# Fitting a nanobody to an ABM domain-containing protein

The surface this nanobody covers is made of helices, strands and connecting loops, with leucines and prolines lying alongside glutamine, lysine and arginine. It belongs to the target, an ABM domain-containing protein from Mycobacteriaceae.

Target sequence: MTVTVILELRFKPDEVAAGRELMGRALQDTRAFDGNVRTDVLVDEDDEAHWLVYEIWETVEHDQAYRAFRAGEGKLTQLPPLLAAPPVKTRYVTSDI

Starting nanobody: EVQLVESGGGLVQPGGSLRLSCAASGFTLSSYDNSWVRQAPGKGLEWIGEIDRYGTITYNPSLKSLVTISRDNSKNTLYLQMNSLRAEDTATYYCTASYGGPWFFFPTFGYWGQGTTVTVSS

Structure prediction before any mutation:
């Protein structure tokens, strides 16, 4: 059963360009990771520093393997200094409506 | 008055076992993603694993056979069971609470305990 994850990012206003460069590289790994169905970056039209990273994974286990990668060898150590607020990651299930 | 307090560390012989505890106060632990992280002397932070707010448990693949994470919501406490300890497991062990999960190192964005030290020595 697929899993949907939304990662909310809030960049410092003067770090958006750096954020775009960093996340552009990082999400290449994400999109290539086993079980990634899709990954989209949605940018708030009223606030270019406010993004949602929309991810669909084939299974919870694929999502878990990706999170383990990002907690270890795939760490994005350059990302936290660019953020104005802690990221928020929320998991969703798809409704049948 | 938010606090995370680790306990259960100490001196243990190689091959031994320890259970670490992390008691939370001032907030509900299970409303967050909770991780165990360790730092060996002179080394960087190493993520051990997580139990997220949905109850999903994820381990560092290199440690999966040696550790077990659990959370007792009625006691607002996170646990780390460690078995077959080796000298390289000597470290300070921290628990964390965040919403972004452990895959971003956010010492300044999450709640962290002060740590409990485990020494594995003959």
């Amino acid at each position: 059963m697929t899993v949907t994850v939304i990662l909310e990012l809030r960049f410092k206003p003067d770090e958006v360009a750096a954020g775009r460069e960093l996340m552009g590289r990082a999400l290449q790994d994400t999109r290539a990771f086993d079980g990634n169905v899709r990954t989209d970056v949605l940018v708030d039209e009223d606030d270019e520093a406010h993004w949602l990273v929309y991810e669909i994974w084939e299974t919870v286990e694929h999502d878990q393997a990706y999170r383990a990668f990002r907690a270890g060898e795939g760490k994005l150590t350059q990302l936290p200094p660019l953020l104005a607020a802690p990221p928020v990651k929320t998991r969703y299930v798809t409704s049948d409506i | 008055e938010v606090q995370l307090v680790e306990s259960g560390g100490g001196l243990v012989q190689p091959g031994g076992s320890l259970r670490l505890s992390c008691a939370a106060s001032g907030f509900t632990l299970s409303s967050y993603d909770n991780s165990w992280v360790r730092q060996a002397p002179g080394k960087g932070l190493e993520w051990i694993g997580e139990i997220d707010r949905y109850g999903t448990i994820t381990y560092n693949p290199s440690l999966k056979s040696l550790v077990t994470i659990s959370r007792d919501n009625s006691k607002n406490t996170l646990y780390l069971q460690m078995n077959s300890l080796r000298a390289e497991d000597t470290a300070t062990y921290y628990c964390t609470a965040s919403y972004g999960g452990p895959w971003f190192f956010f010492p300044t964005f999450g709640y962290w305990g002060q740590g409990t030290t485990v020494t594995v020595s003959s």

Every structure and binding effect here is computed rather than measured. Numbering runs sequentially along each chain, without an antibody scheme. Each candidate makes swaps in the baseline, the best binder so far.

## The CDR2 and CDR3 contacts

In the binder's CDR2, Thr56 and Thr58 rest on target Gln64, hydrogen bonding to target Arg91 and Gln64 respectively. In CDR3, Phe104 meets target Leu7 and Leu79, while Phe109 covers target Pro80, Leu83 and Ala85 through Pro87. Would Thr56→Ser, Thr58→Leu, Phe104→Ser and Phe109→Asn hurt the binder's grip?

Yes, predicted binding weakens greatly, and no reliable pose emerges. Trading two rings for small polar groups plausibly costs hydrophobic contact, though no single swap can be blamed.

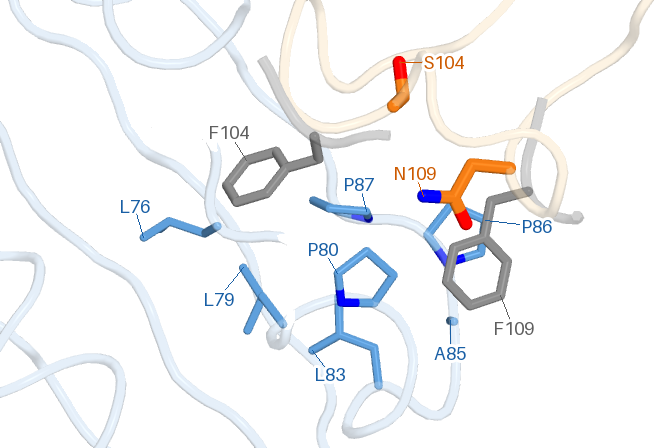
Phe109→Asn and Phe104→Ser near target Leu79, Pro80, Leu83 and Pro87, with old side chains gray, new ones orange and target residues blue. Each close-up shows one of several predicted models, with close polar atoms joined by dashes; only those that persist from model to model count as bonds in the text.

Binder Thr56 contacts target Gln64 and Arg91, Tyr99 lies on target Val88 and pairs backbones with target Lys89, and Phe105 leans on target Lys75. Is it true or false that Thr56→Asp, Tyr99→Leu and Phe105→Leu make a weaker binder?

False: it is predicted to be stronger and becomes the baseline. Asp56 forms a salt bridge with target Arg91, Leu99 keeps the tyrosine's contacts, and Leu105 only grazes target Ala71. The charge pair is a likely contributor, but the swaps act together.

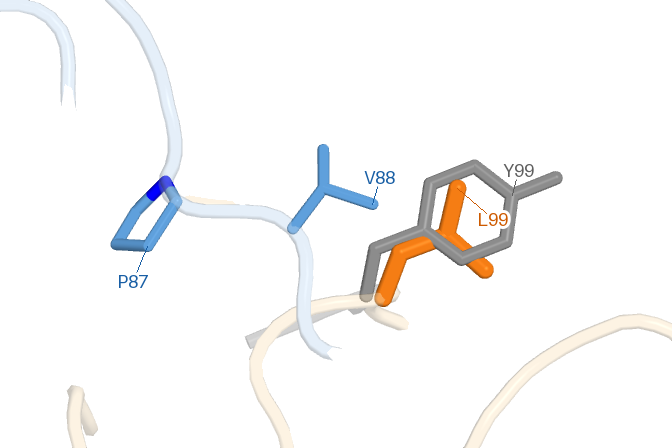
Tyr99→Leu beside target Pro87 and Val88.

Binder Gly100 skims target Pro87 and Lys89, Pro102 rests on target Ala71, Trp103 meets target Leu7, Arg70 and Leu76, and Phe106 covers target Pro80. Would Gly100→Phe, Pro102→Gly, Trp103→Phe and Phe106→Asp give a stronger or a weaker candidate?

Stronger, the prediction says, and all four are carried forward. Phe100 lies against target Pro86 and Pro87, although binder Phe109 leaves the latter. Phe103 adds target Leu79 to the tryptophan's partners, Gly102 makes little contact, and Asp106 stays on target Pro80. Better coverage of this nonpolar surface may explain the joint gain.

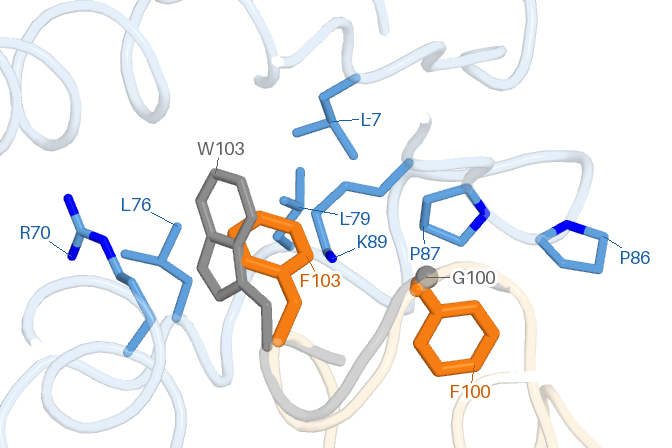
Trp103→Phe and Gly100→Phe among target Leu7, Leu76, Leu79, Pro86 and Pro87.

## CDR2 against helix and strand

Binder Glu50, initially paired with target Arg67, has no consistent partner in this baseline. Does Glu50→His weaken or strengthen binding?

It weakens predicted binding. His50 finds no lasting partner either, and the binder's framework Leu45 loses its backbone hydrogen bond to target Lys75. The effect may be indirect, since local contacts do not explain it.

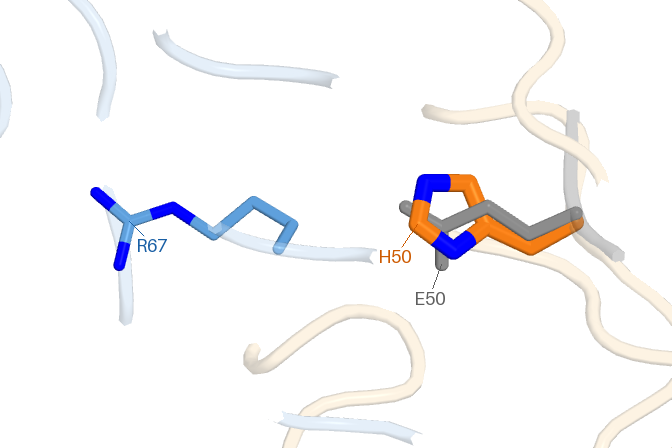
Glu50→His near target Arg67.

Binder Thr58 both touches and hydrogen bonds to target Gln64, on a helix. Does Thr58→Gln favour or disfavour binding?

It disfavours binding in the model. Gln58 still touches target Gln64 but loses the hydrogen bond, as does the backbone of binder Ile57, while binder Asp56 gains one. The short threonine probably suits this spacing better.

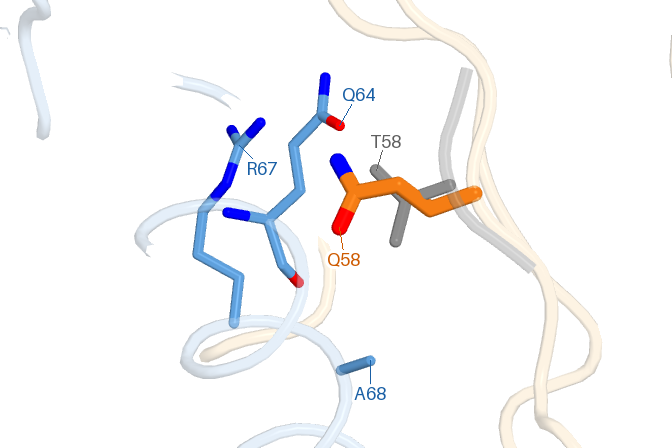
Thr58→Gln beside target Gln64, Arg67 and Ala68.

Binder Tyr54 lies along target Arg91 and bonds to its backbone, Asp56 pairs with its charge, and Tyr59 brushes target Ala68. Would Tyr54→Asn, Asp56→Lys and Tyr59→Phe hurt the grip?

Yes, computed binding falls sharply, leaving the pose uncertain. A lysine facing the target arginine may be repelled, and losing the ring at position 54 could add to the cost.

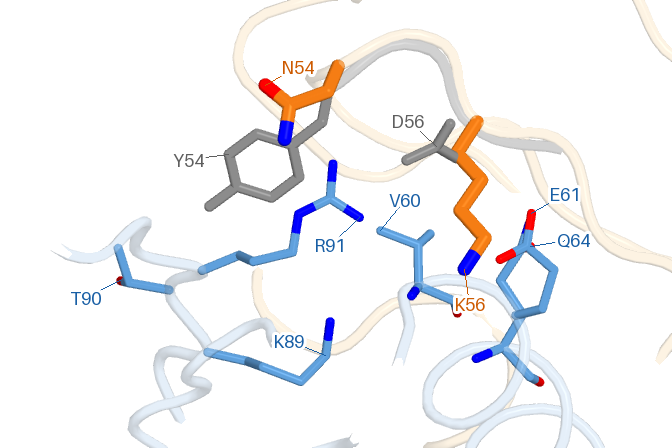
Tyr54→Asn and Asp56→Lys, laid onto the earlier design's pose, near target Gln64 and Arg91.

## The target strand and the loop before it

Binder Asp33, in CDR1, grazes target Lys89. Leu99 holds target Val88 and Lys89, and Gly102 skims target Arg70 and Ala71. True or false: do Asp33→Gln, Leu99→Trp and Gly102→Ile make a weaker binder?

True, it is predicted to be far weaker, with no dependable pose. Every swap adds bulk, so crowding is a possible cause.

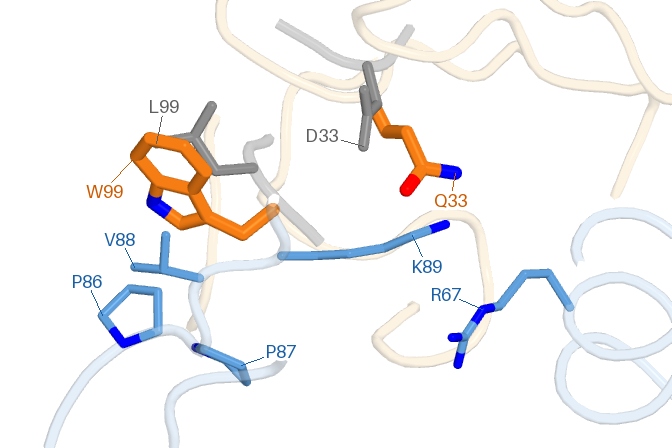
Leu99→Trp and Asp33→Gln near target Pro87, Val88 and Lys89.

Binder Asp33 and Gly102 have those same faint contacts, Leu105 brushes target Ala71, and Tyr54 holds target Arg91. Would Asp33→Phe, Tyr54→Arg, Gly102→Arg and Leu105→Ile give a stronger or a weaker candidate?

Much weaker, by prediction, and its placement is unresolved. Removing an acid and adding two arginines probably sits poorly with a surface already rich in positive charge.

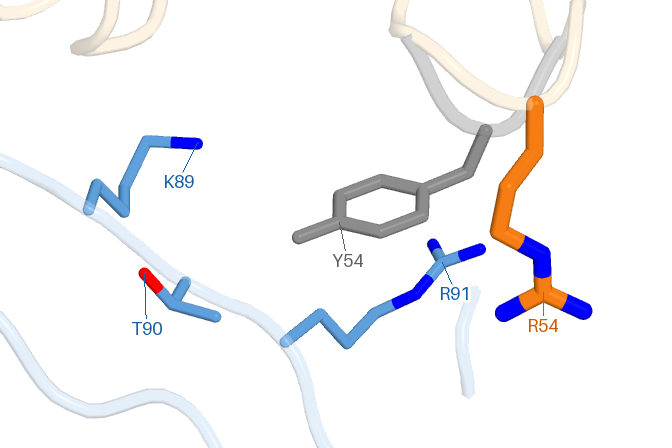
Tyr54→Arg, laid onto the earlier design's pose, beside target Lys89, Thr90 and Arg91.

Binder Phe109 covers target Pro80, Leu83, Ala85 and Pro86. Does Phe109→Tyr weaken or strengthen binding?

Neither: predicted binding is about steady, and the baseline stays. Tyr109 hydrogen bonds to the backbone of target Pro80 and Leu83 but no longer packs against that leucine. The new bonds may only repay the cost of taking a hydroxyl out of water.

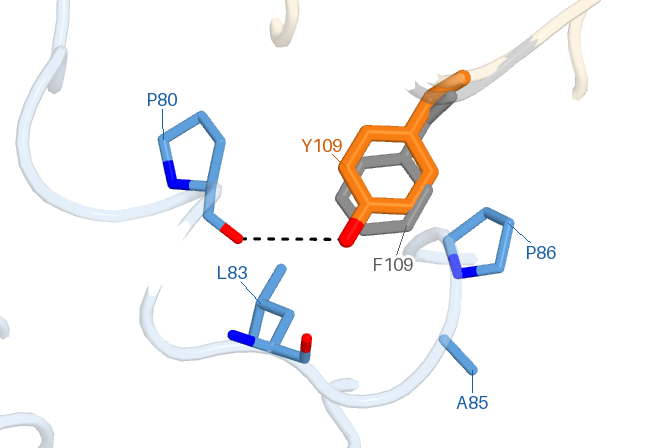
Phe109→Tyr against target Pro80, Leu83, Ala85 and Pro86.

Binder Arg53 bonds to the backbone of target Lys89, Leu99 holds target Val88 and Lys89, and Asp106 touches target Pro80. Do Arg53→Asn, Leu99→Thr and Asp106→Glu favour or disfavour binding?

They strongly disfavour it in the model. Thr99 keeps the leucine's contacts and adds a hydrogen bond to the backbone of target Pro87, and Glu106 stays on target Pro80. Asn53 has no stable partner, which makes it a suspect, though the other swaps may contribute.

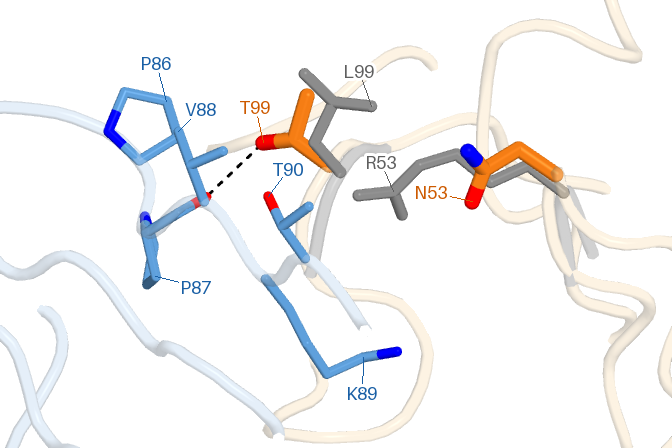
Leu99→Thr and Arg53→Asn along target Pro86 through Thr90.

Binder Tyr54 offers target Arg91 both a ring to lie against and a hydrogen bond to its backbone. Would Tyr54→Arg alone hurt the grip?

Yes, binding is expected to weaken. Both contacts go, and Arg54 puts a positive charge close to the target arginine, so repulsion probably compounds the loss.

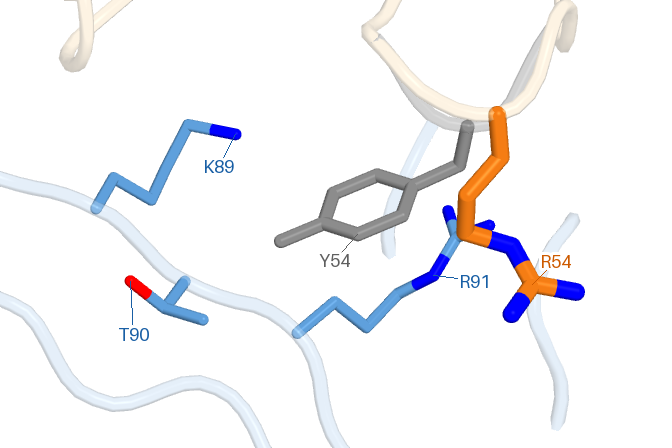
Tyr54→Arg beside target Lys89, Thr90 and Arg91.

## The leucine and proline patch

Binder Phe104 sits against target Leu79, Pro80, Leu83 and Pro87. Is it true or false that Phe104→Val makes a weaker binder?

False: predicted binding strengthens, and Val104 joins the baseline. It touches only target Pro80 and Pro87, and binder Phe109 loses target Leu83. The contacts do not explain the gain, though a compact nonpolar side chain might let the loop settle with less strain.

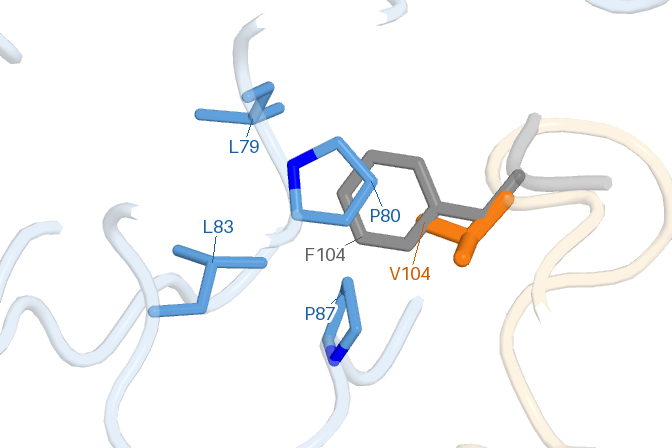
Phe104→Val among target Leu79, Pro80, Leu83 and Pro87.

Binder Phe103 now nestles among target Leu7, Leu76, Leu79 and Pro87. Would Phe103→His give a stronger or a weaker candidate?

Weaker, the model suggests. His103 exchanges those partners for target Arg70. Binder Val104 loses target Pro87, although Phe109 regains target Leu83. A smaller, more polar ring seems a poor match for clustered leucines.

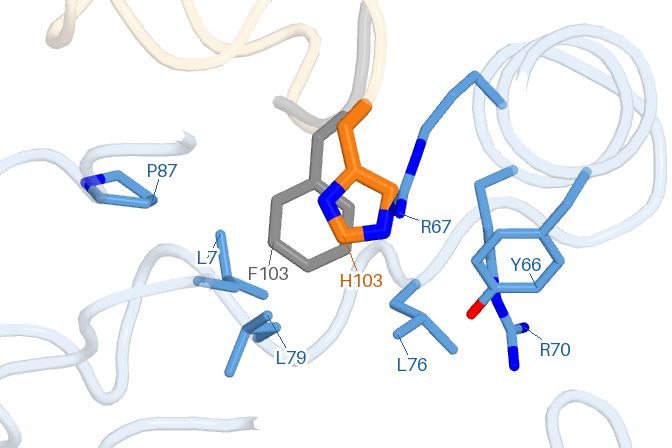
Phe103→His among target Leu7, Arg70, Leu76, Leu79 and Pro87.

## Across strand and patch

Binder Arg53 bonds to target Thr90 and the backbone of target Lys89, Tyr54 holds target Arg91, and Leu99 holds target Val88 and Lys89. Do Arg53→Tyr, Tyr54→Arg and Leu99→His weaken or strengthen binding?

They weaken computed binding. Tyr53 bonds to the backbone of target Arg91, His99 keeps the leucine's contacts, and binder Asp33 gains a salt bridge to target Lys89. Arg54, however, presses against the like charge of target Arg91, a probable liability given its effect alone.

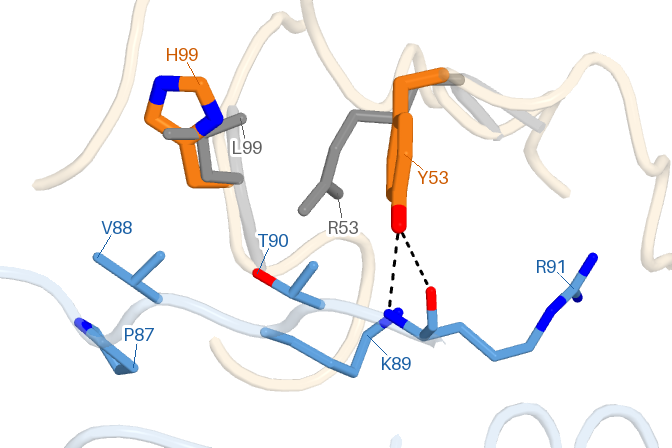
Leu99→His and Arg53→Tyr along target Pro87 through Arg91.

Binder Asp56 pairs with target Arg91, Gly102 skims target Arg70 and Ala71, and Phe103 and Val104 cover the target's leucines and prolines. Does restoring the starting residues through Asp56→Thr, Gly102→Pro, Phe103→Trp and Val104→Phe favour or disfavour binding?

It disfavours predicted binding. Thr56 touches target Gln64 and replaces the salt bridge with a hydrogen bond. Pro102 meets target Ala71, Trp103 trades target Leu79 and Pro87 for Arg70, and Phe104 adds target Leu79. Binder Phe109 regains target Leu83, while Leu99 slips off target Val88. The lost charge pair and a bulkier loop may both matter.

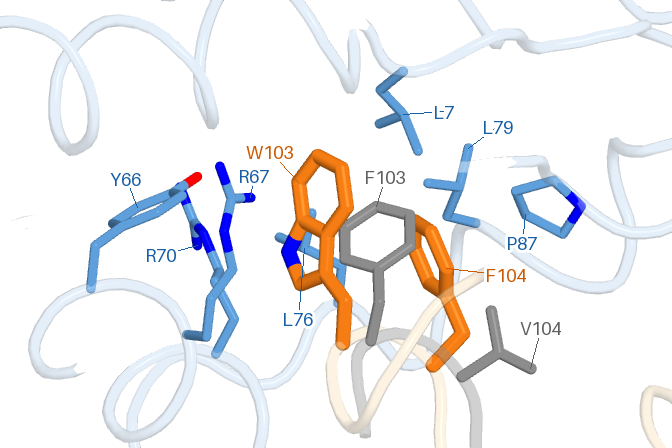
Phe103→Trp and Val104→Phe near target Leu7, Arg70, Leu76, Leu79 and Pro87.

With Val104 in the baseline, binder Phe109 rests on target Pro80, Ala85 and Pro86. Would Phe109→Tyr hurt the grip in this setting?

No, binding is predicted to hold about steady, and the baseline keeps Phe109. Tyrosine preserves the packing and bonds to the backbone of target Leu83, suggesting that the ring matters more than the hydroxyl.

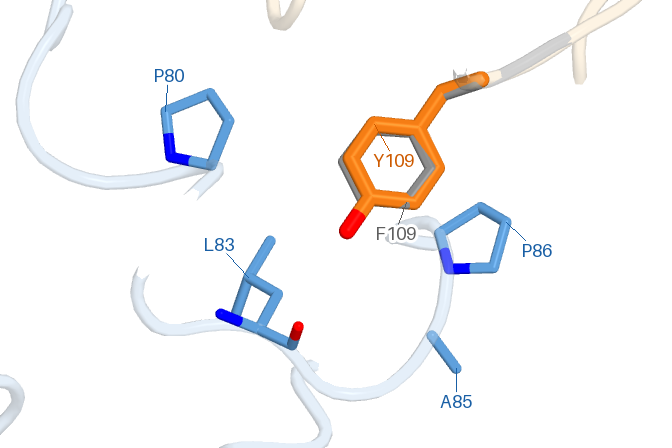
Phe109→Tyr beside target Pro80, Leu83, Ala85 and Pro86.

Binder Arg53 hydrogen bonds to target Thr90 and the backbone of target Lys89. True or false: does Arg53→Tyr alone make a weaker binder?

True, modelled binding weakens. Tyr53 merely brushes both residues, and a new salt bridge from binder Asp33 to target Lys89 does not compensate. Arginine's reach and hydrogen bond donors probably suit this strand.

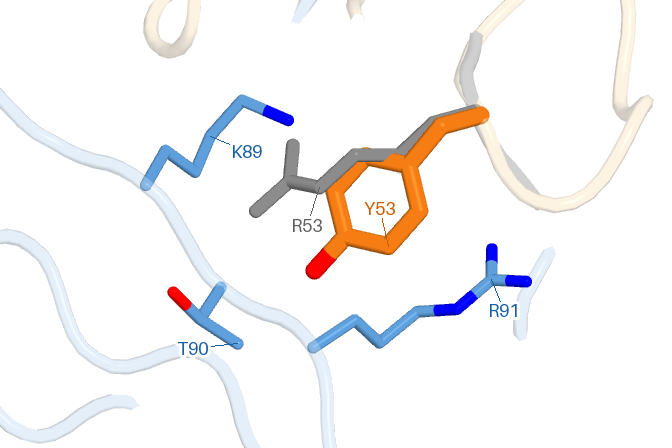
Arg53→Tyr beside target Lys89, Thr90 and Arg91.

## The whole interface

The best design carries Thr56→Asp, Tyr99→Leu, Gly100→Phe, Pro102→Gly, Trp103→Phe, Phe104→Val, Phe105→Leu and Phe106→Asp. It is predicted to bind far better than the start, with a confidently modelled interface.

Final nanobody: EVQLVESGGGLVQPGGSLRLSCAASGFTLSSYDNSWVRQAPGKGLEWIGEIDRYGDITYNPSLKSLVTISRDNSKNTLYLQMNSLRAEDTATYYCTASLFGGFVLDPTFGYWGQGTTVTVSS

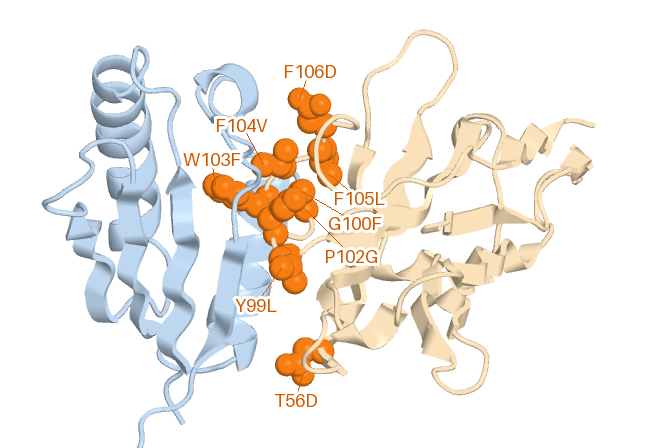
The final complex, with the target pale blue, the binder pale orange and side chains that differ from the start as orange spheres.

What does this target want from a binder? Along its strand, the predictions favour binder Arg53 for hydrogen bonds, with Tyr54 and an acidic Asp56 around target Arg91. Binder Leu99 pairs backbones with target Lys89, and a short Thr58 bonds to target Gln64 on the helix.

Over the leucines and prolines, they favour nonpolar binder side chains: phenylalanine at 103, compact valine at 104, and phenylalanine or tyrosine at 109. Phe100 fits this pattern, although it, like Asp56, arrives only alongside other swaps.

The predictions argue against positive charge at binder position 54 and probably 56, histidine at 50 or 103, and glutamine at 58. They also caution against judging by added contacts: extra hydrogen bonds at 109 bring no clear gain, while a smaller residue at 104 touches less and does better.